# Side-chain swaps in a nanobody against a bacterial nucleotidyl transferase domain protein

The target was a bacterial polymerase nucleotidyl transferase domain-containing protein.

Target sequence: MPICQRHGIHRLSAFGSRTKGTARPDSDLDLLVEFEPGQVPGLIGLSAIEIELTEALGVKVDLRTAQELSPYFREDVLRQAQVVYDASGRAP

Starting nanobody, numbered sequentially: QLQLVESGGGLVQAGGSMRLSCAASRNIADTLVGWHRQAPGKQRELVAKILLGIAIYADSVKGRFTISRDNTKNTVYLQMNSLKVEDTAVYYCAASEDGLSYDYWGQGTQVTVSS

Every structure and outcome here came from computational prediction, and none was measured experimentally.

## Trial 1

The binder swaps were D30->N, E97->D and D98->E. In the starting design, the first reference, D30 in CDR1 lay against target P2 and Y85. In CDR3, E97 grazed target M1 and P2, while D98 had no consistent partner.

The variant scored below the reference and could not be placed reliably on the target. Even conservative swaps were costly together, though the cause remained unclear.

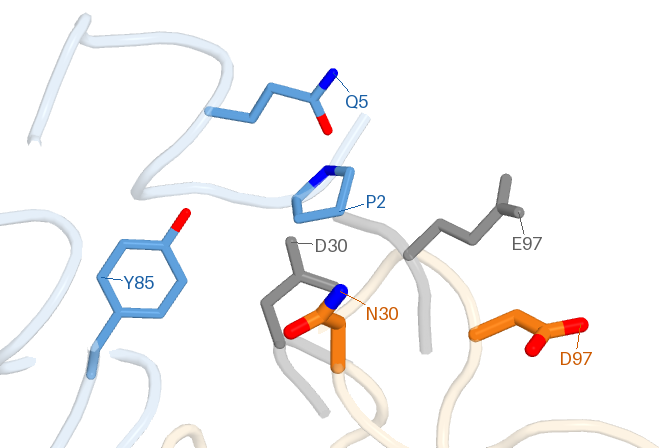
Binder swaps D30->N and E97->D near target P2, Q5 and Y85, with old side chains gray, new ones orange and target residues blue. In every panel, a dashed line is a polar contact in that particular model; the text goes by what most predictions agree on, which may be fewer bonds.

## Trial 2

D30->L came with L52->W and G99->R. Binder L52, in CDR2, had touched target C4 and shared target Y85 with D30, while G99 brushed target A56.

Predicted binding was weaker, and the binding position was uncertain. All three residues grew, so crowding was one possible explanation.

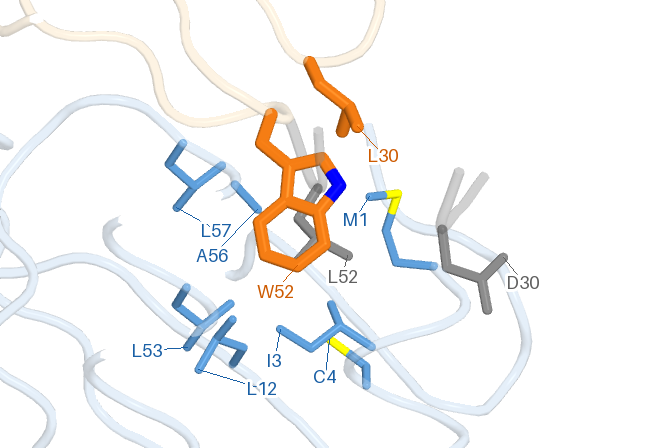
L52->W and D30->L, with target residues including C4, L12 and L53.

## Trial 3

This trial combined D30->T, L51->Y and L52->N. Binder L51 had rested on target L57, and the other two covered target P2, C4 and Y85.

The design scored far below the reference, with no dependable arrangement. Replacing two leucines with more polar residues may have suited this greasy surface poorly.

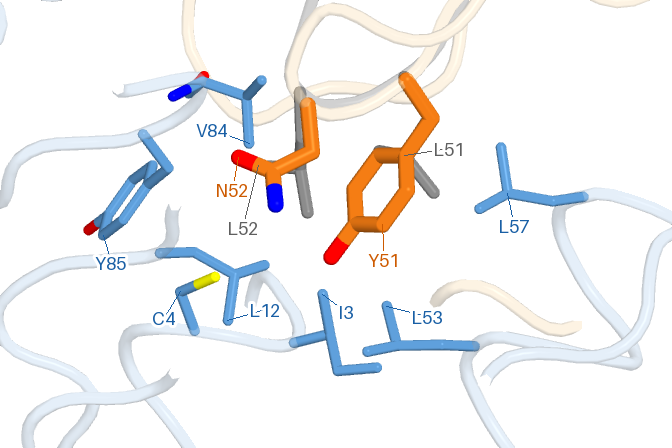
L52->N and L51->Y overlaid on the reference pose, near target C4, L57 and Y85.

## Trial 4

The binder received D30->K, L51->Y and G53->L. Its G53 had only skimmed target V84 and P92, whereas D30 met target P2 and Y85, and L51 met target L57.

It was predicted to bind far more weakly, and its placement was unresolved. The charge reversal or the bulky tyrosine could have contributed, but no swap was isolated.

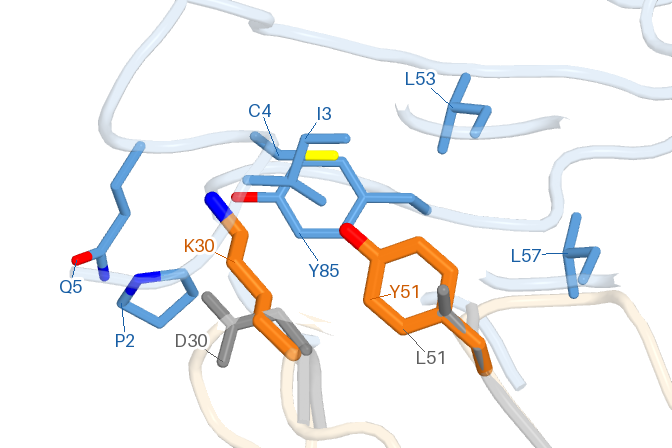
D30->K and L51->Y overlaid on the reference pose, near target P2, L57 and Y85.

## Trial 5

L52->F, G53->L and A55->G all fell in CDR2. Binder L52 had contacted target C4 and Y85, G53 had grazed target V84 and P92, and A55 lacked a regular partner.

The variant scored above the reference and replaced it. F52 kept the leucine's contacts and added target L12, L53 and V84. Binder L53 settled against target V84, A91 and P92, forming a backbone-to-backbone hydrogen bond with V84. G55 stayed uninvolved. Fuller coverage of the hydrophobic surface probably helped, although the gain belonged to the three swaps together.

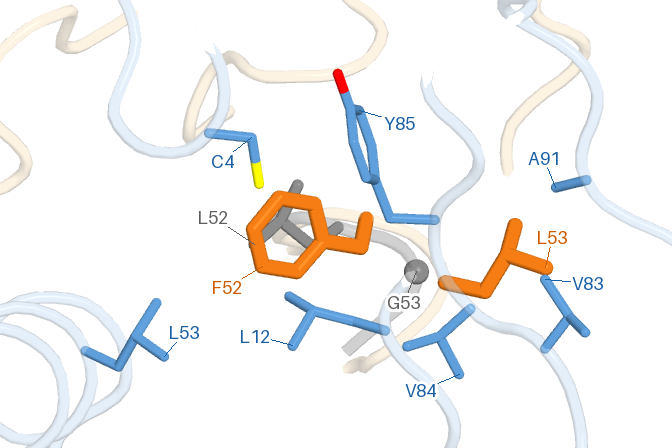
L52->F and G53->L, with target C4, L12, L53, V84 and Y85.

## Trial 6

Next came D30->Y, G99->T and L100->Y. Binder D30 had touched target P2, C4 and Y85 and hydrogen-bonded to the backbone of I3 and C4. Binder L100 leaned on target E55, and G99 skimmed target E55 and A56.

Predicted binding was weaker. Y30 still reached target P2 and Y85 but lost the hydrogen bonds, Y100 met target E52 and A56, and T99 found no stable partner. Elsewhere, binder F52 lost target L53, while binder I56 gained target L57 and D98 bonded to target M1's backbone. The lost interactions may have outweighed these additions.

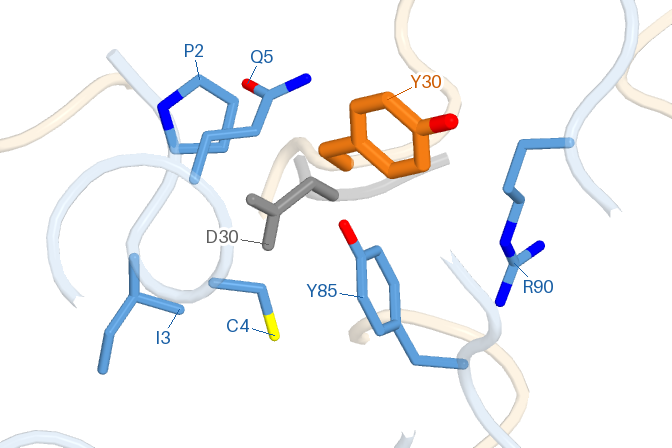
D30->Y, with target P2, I3, C4 and Y85.

## Trial 7

The swaps were L32->E, K49->W and G99->K. Binder K49 had lain along target L57 and hydrogen-bonded to the backbone of A56 and L57. L32 and G99 made glancing contact with target A56, and G99 also with target E55.

The variant scored far below the reference, and no trustworthy complex emerged. Lysine's flexible, charged tip suits the exposed carbonyls at a helix end, a role tryptophan probably could not fill. The two new charges may also have mattered.

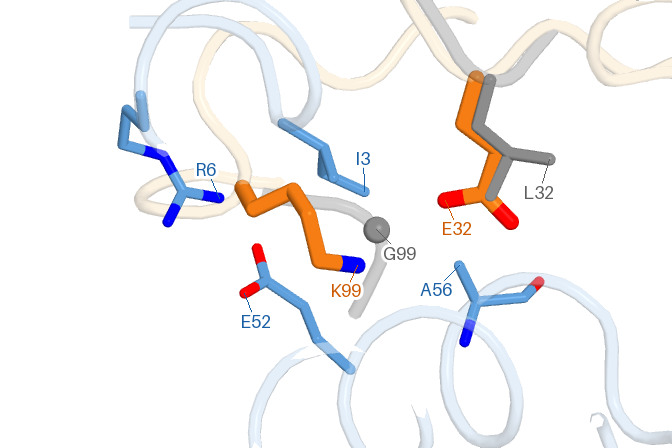
G99->K and L32->E overlaid on the reference pose, near target I3, R6, E52 and A56.

## Trial 8

D30->Y returned, alongside K49->M and L51->M. Binder D30 and K49 had both bonded to target backbone, and L51 sat against target L57.

The design was predicted to bind much more weakly and had no reliable placement. Methionine approaches lysine in length but lacks its hydrogen-bond donor, so losing polar anchors in two loops was a plausible cause.

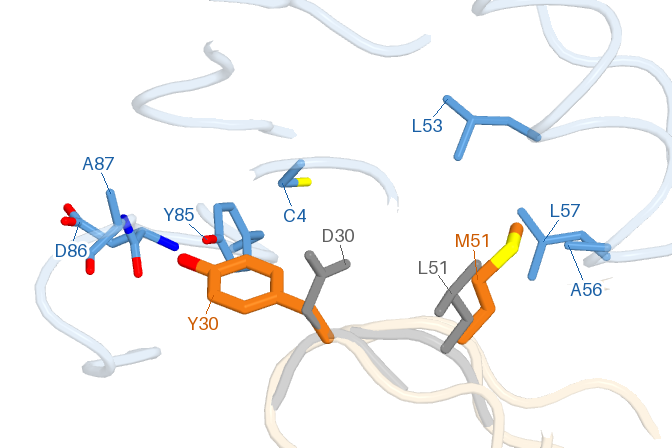
D30->Y and L51->M overlaid on the reference pose, near target C4, L57 and Y85.

## Trial 9

K49->V, L51->F and I54->F changed three binder residues that shared target L57. I54 had also reached target L29, L31 and V84.

Predicted binding was far weaker, and the new contacts could not be trusted. Two rigid rings may have overfilled a snug cluster, while valine could not replace the lysine's hydrogen bonds.

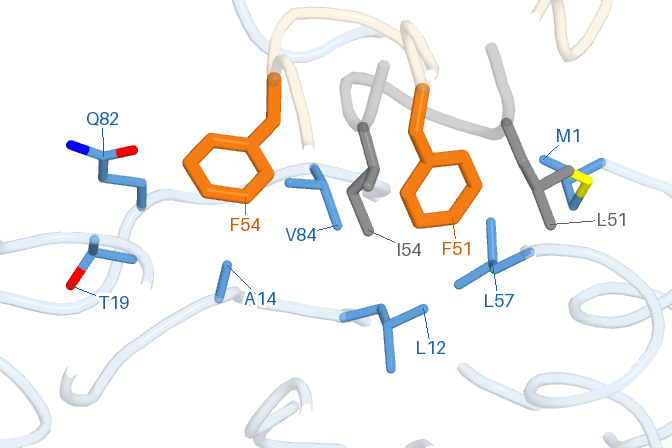
I54->F and L51->F, with target residues including L12, L57 and V84.

## Trial 10

The single swap T31->Y altered a CDR1 residue that had no lasting contact with the target.

The variant was predicted to bind more tightly and became the reference. Y31 rested on target P2, and binder E97 closed in on target M1 and P2, although D30 lost its contact and hydrogen bond with target C4. Aromatic rings pair well with proline, which likely contributed to this gain.

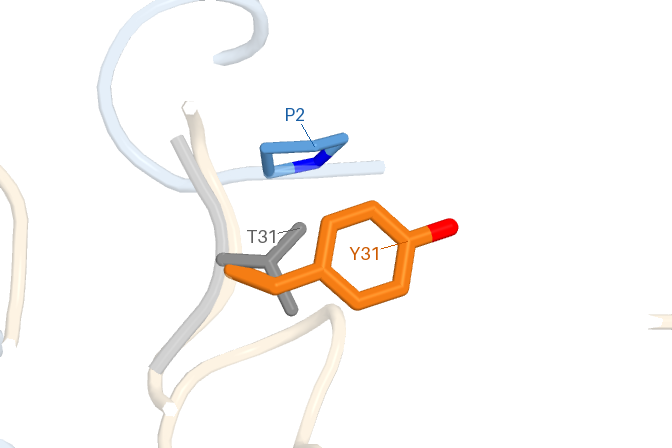
T31->Y beside target P2.

## Trial 11

This trial joined L51->M, D98->E and G99->M. Binder L51 had contacted target L57, D98 had brushed target M1, I3 and R6, and G99 had grazed target A56.

It scored far below the reference. Yet M51 retained target L57, E98 bonded to target M1's backbone, and M99 reached target I3, E52 and A56. Binder D30 also gained contacts with target I3 and C4.

The losses lay in CDR2: binder K49 and L53 gave up hydrogen bonds to target L57 and V84, respectively, and I54 lost target L31. Added bulk may have shifted the binder, buying peripheral contacts at the expense of central ones.

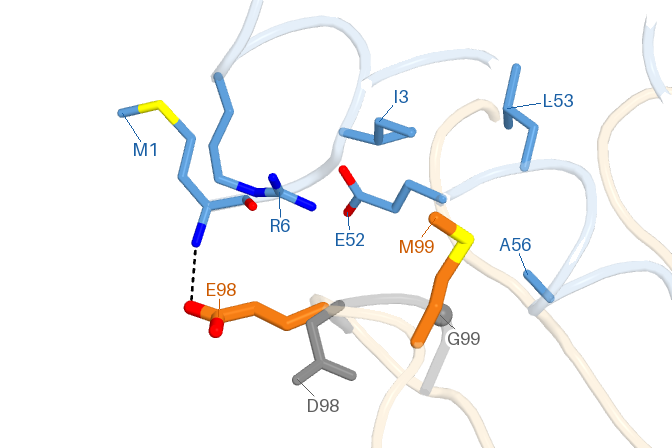
G99->M and D98->E, with target M1, I3, E52 and A56.

## Trial 12

Y31->P replaced the binder tyrosine that had rested on target P2.

Predicted binding was much weaker, with no well-defined complex. Because threonine had been workable here without a steady contact, the missing aromatic ring was probably only part of the reason. Proline restricts the backbone and may have distorted CDR1.

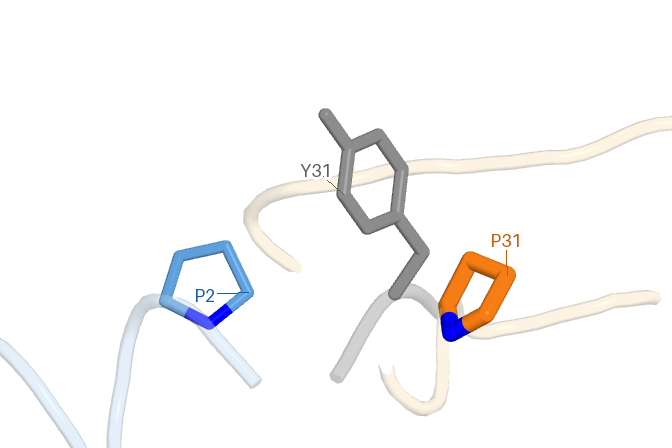
Y31->P beside target P2.

## Trial 13

I56->V trimmed one carbon from the binder side chain touching target V59.

The variant scored about level with the reference, which was retained. V56 still met target V59, suggesting that either branched hydrophobic residue sufficed.

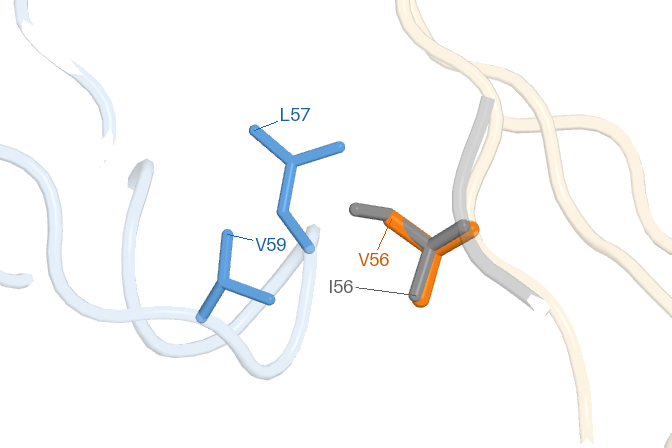
I56->V, with target L57 and V59.

## Trial 14

The binder took D30->S, K49->Y and I56->Y. D30 had touched target P2 and hydrogen-bonded to Q5, K49 had held the backbone of target A56 and L57, and I56 had met target V59.

It was predicted to bind far more weakly, and its orientation was uncertain. This again suggested a need for K49, although the accompanying swaps could share the blame.

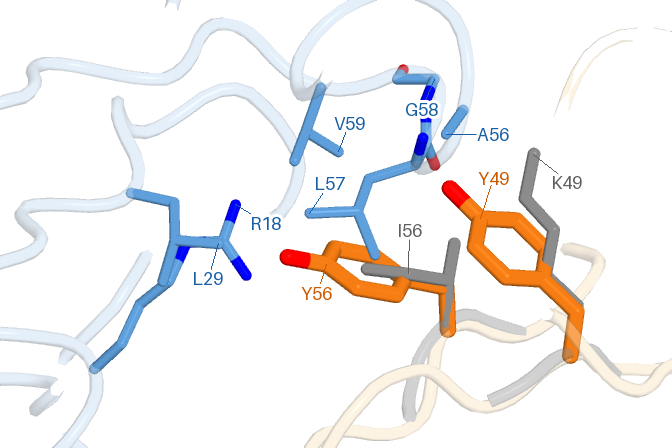
K49->Y and I56->Y overlaid on the reference pose, near target A56, L57 and V59.

## Trial 15

A29->M and S101->T accompanied I56->V. Neither binder A29 nor S101 had a consistent target partner, while I56 lay against target V59.

Predicted binding was stronger, and all three swaps passed into the new reference. M29 reached target Y85, G89 and R90, V56 kept target V59, and T101 remained unengaged. Since I56->V alone had made little difference, methionine's longer reach was the likeliest explanation, though it was not tested separately.

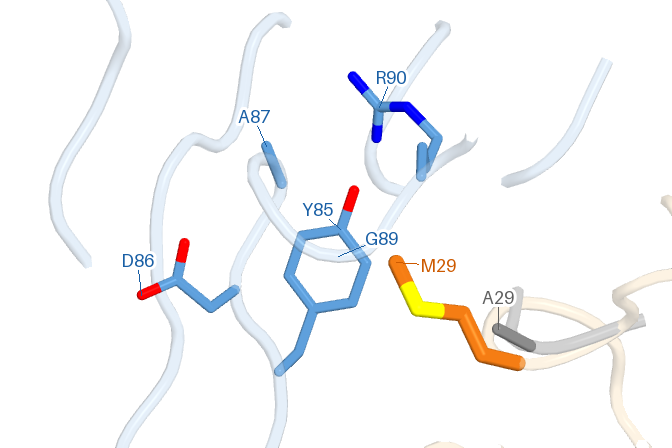
A29->M, with target Y85, G89 and R90.

## Trial 16

The swaps were Y31->W, D98->N and G99->R. Binder Y31 had covered target P2, D98 had skimmed target M1, I3 and R6, and G99 had brushed target A56.

The design scored far below the reference and yielded no credible placement. Making CDR3 more positive near target R6 may have been unfavorable, or tryptophan may have been too large.

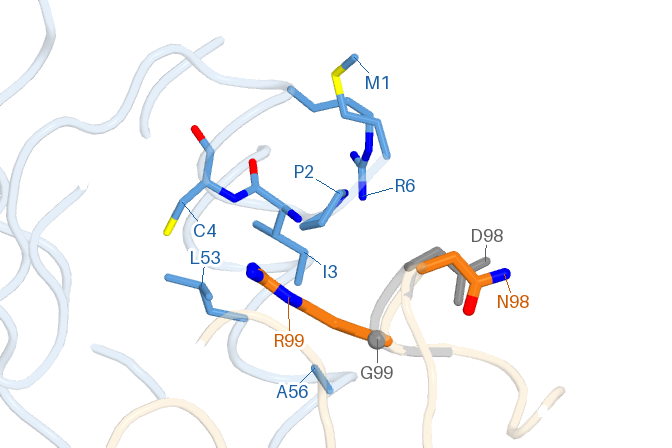
G99->R and D98->N overlaid on the reference pose, near target M1, I3, R6 and A56.

## Trial 17

D30->E, F52->E and G99->N were made together. Binder F52 had nestled among target C4, L12, L53, V84 and Y85. D30 had engaged target P2, Q5 and Y85, and G99 had grazed target A56.

Predicted binding was far weaker, leaving the new contacts unresolved. Burying a carboxylate among hydrophobic residues is costly, which made F52->E the leading suspect.

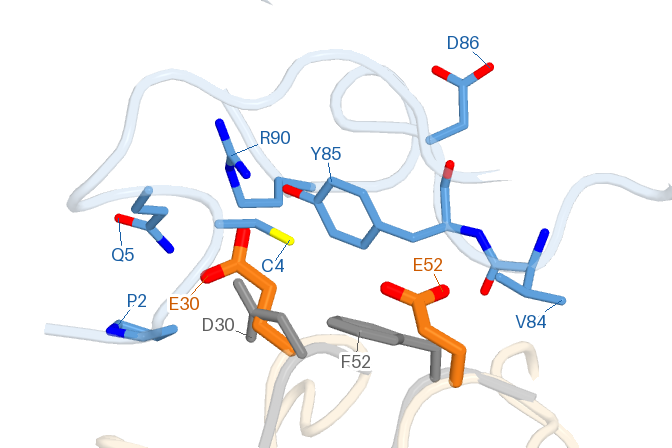
F52->E and D30->E overlaid on the reference pose, near target C4, Q5, V84 and Y85.

## What the predictions favor

The best design came from trial 15 and scored far above the start, with a confidently modelled interface. It carried A29->M, T31->Y, L52->F, G53->L, A55->G, I56->V and S101->T.

Final sequence: QLQLVESGGGLVQAGGSMRLSCAASRNIMDYLVGWHRQAPGKQRELVAKILFLIGVYADSVKGRFTISRDNTKNTVYLQMNSLKVEDTAVYYCAASEDGLTYDYWGQGTQVTVSS

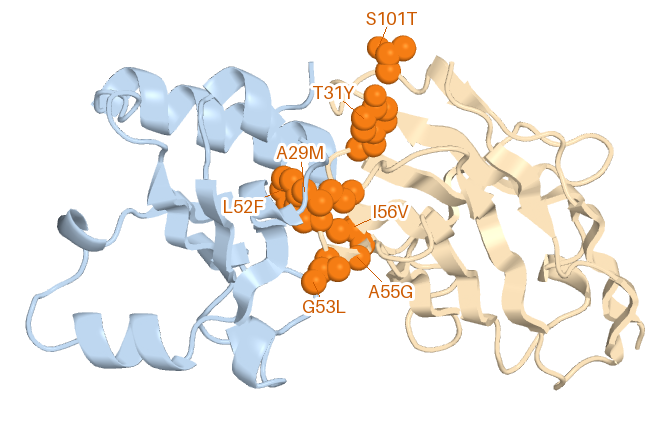
The final complex, with the target pale blue, the binder pale orange and side chains that differ from the start as orange spheres.

The predictions favored a hydrophobic CDR2 at the heart of the interface: phenylalanine at binder position 52 among target C4, L12, L53, V84 and Y85, leucines at 51 and 53 against target L57 and V84, and isoleucine at 54 reaching target L29 and L31. Either isoleucine or valine served at 56.

In CDR1, they favored tyrosine at 31 against target P2 and probably methionine at 29 beside target Y85. Hydrogen bonds framed this packing, from binder K49 to the backbone of target A56 and L57, D30 to target Q5, N27 to target G89's backbone, and E97 to target M1's backbone.

The predictions argued directly against proline at binder position 31. Every variant replacing D30, K49, L51 or G99 also scored lower, as did those with asparagine, glutamate or tryptophan at 52, but those swaps always came in groups, so their individual costs remained uncertain.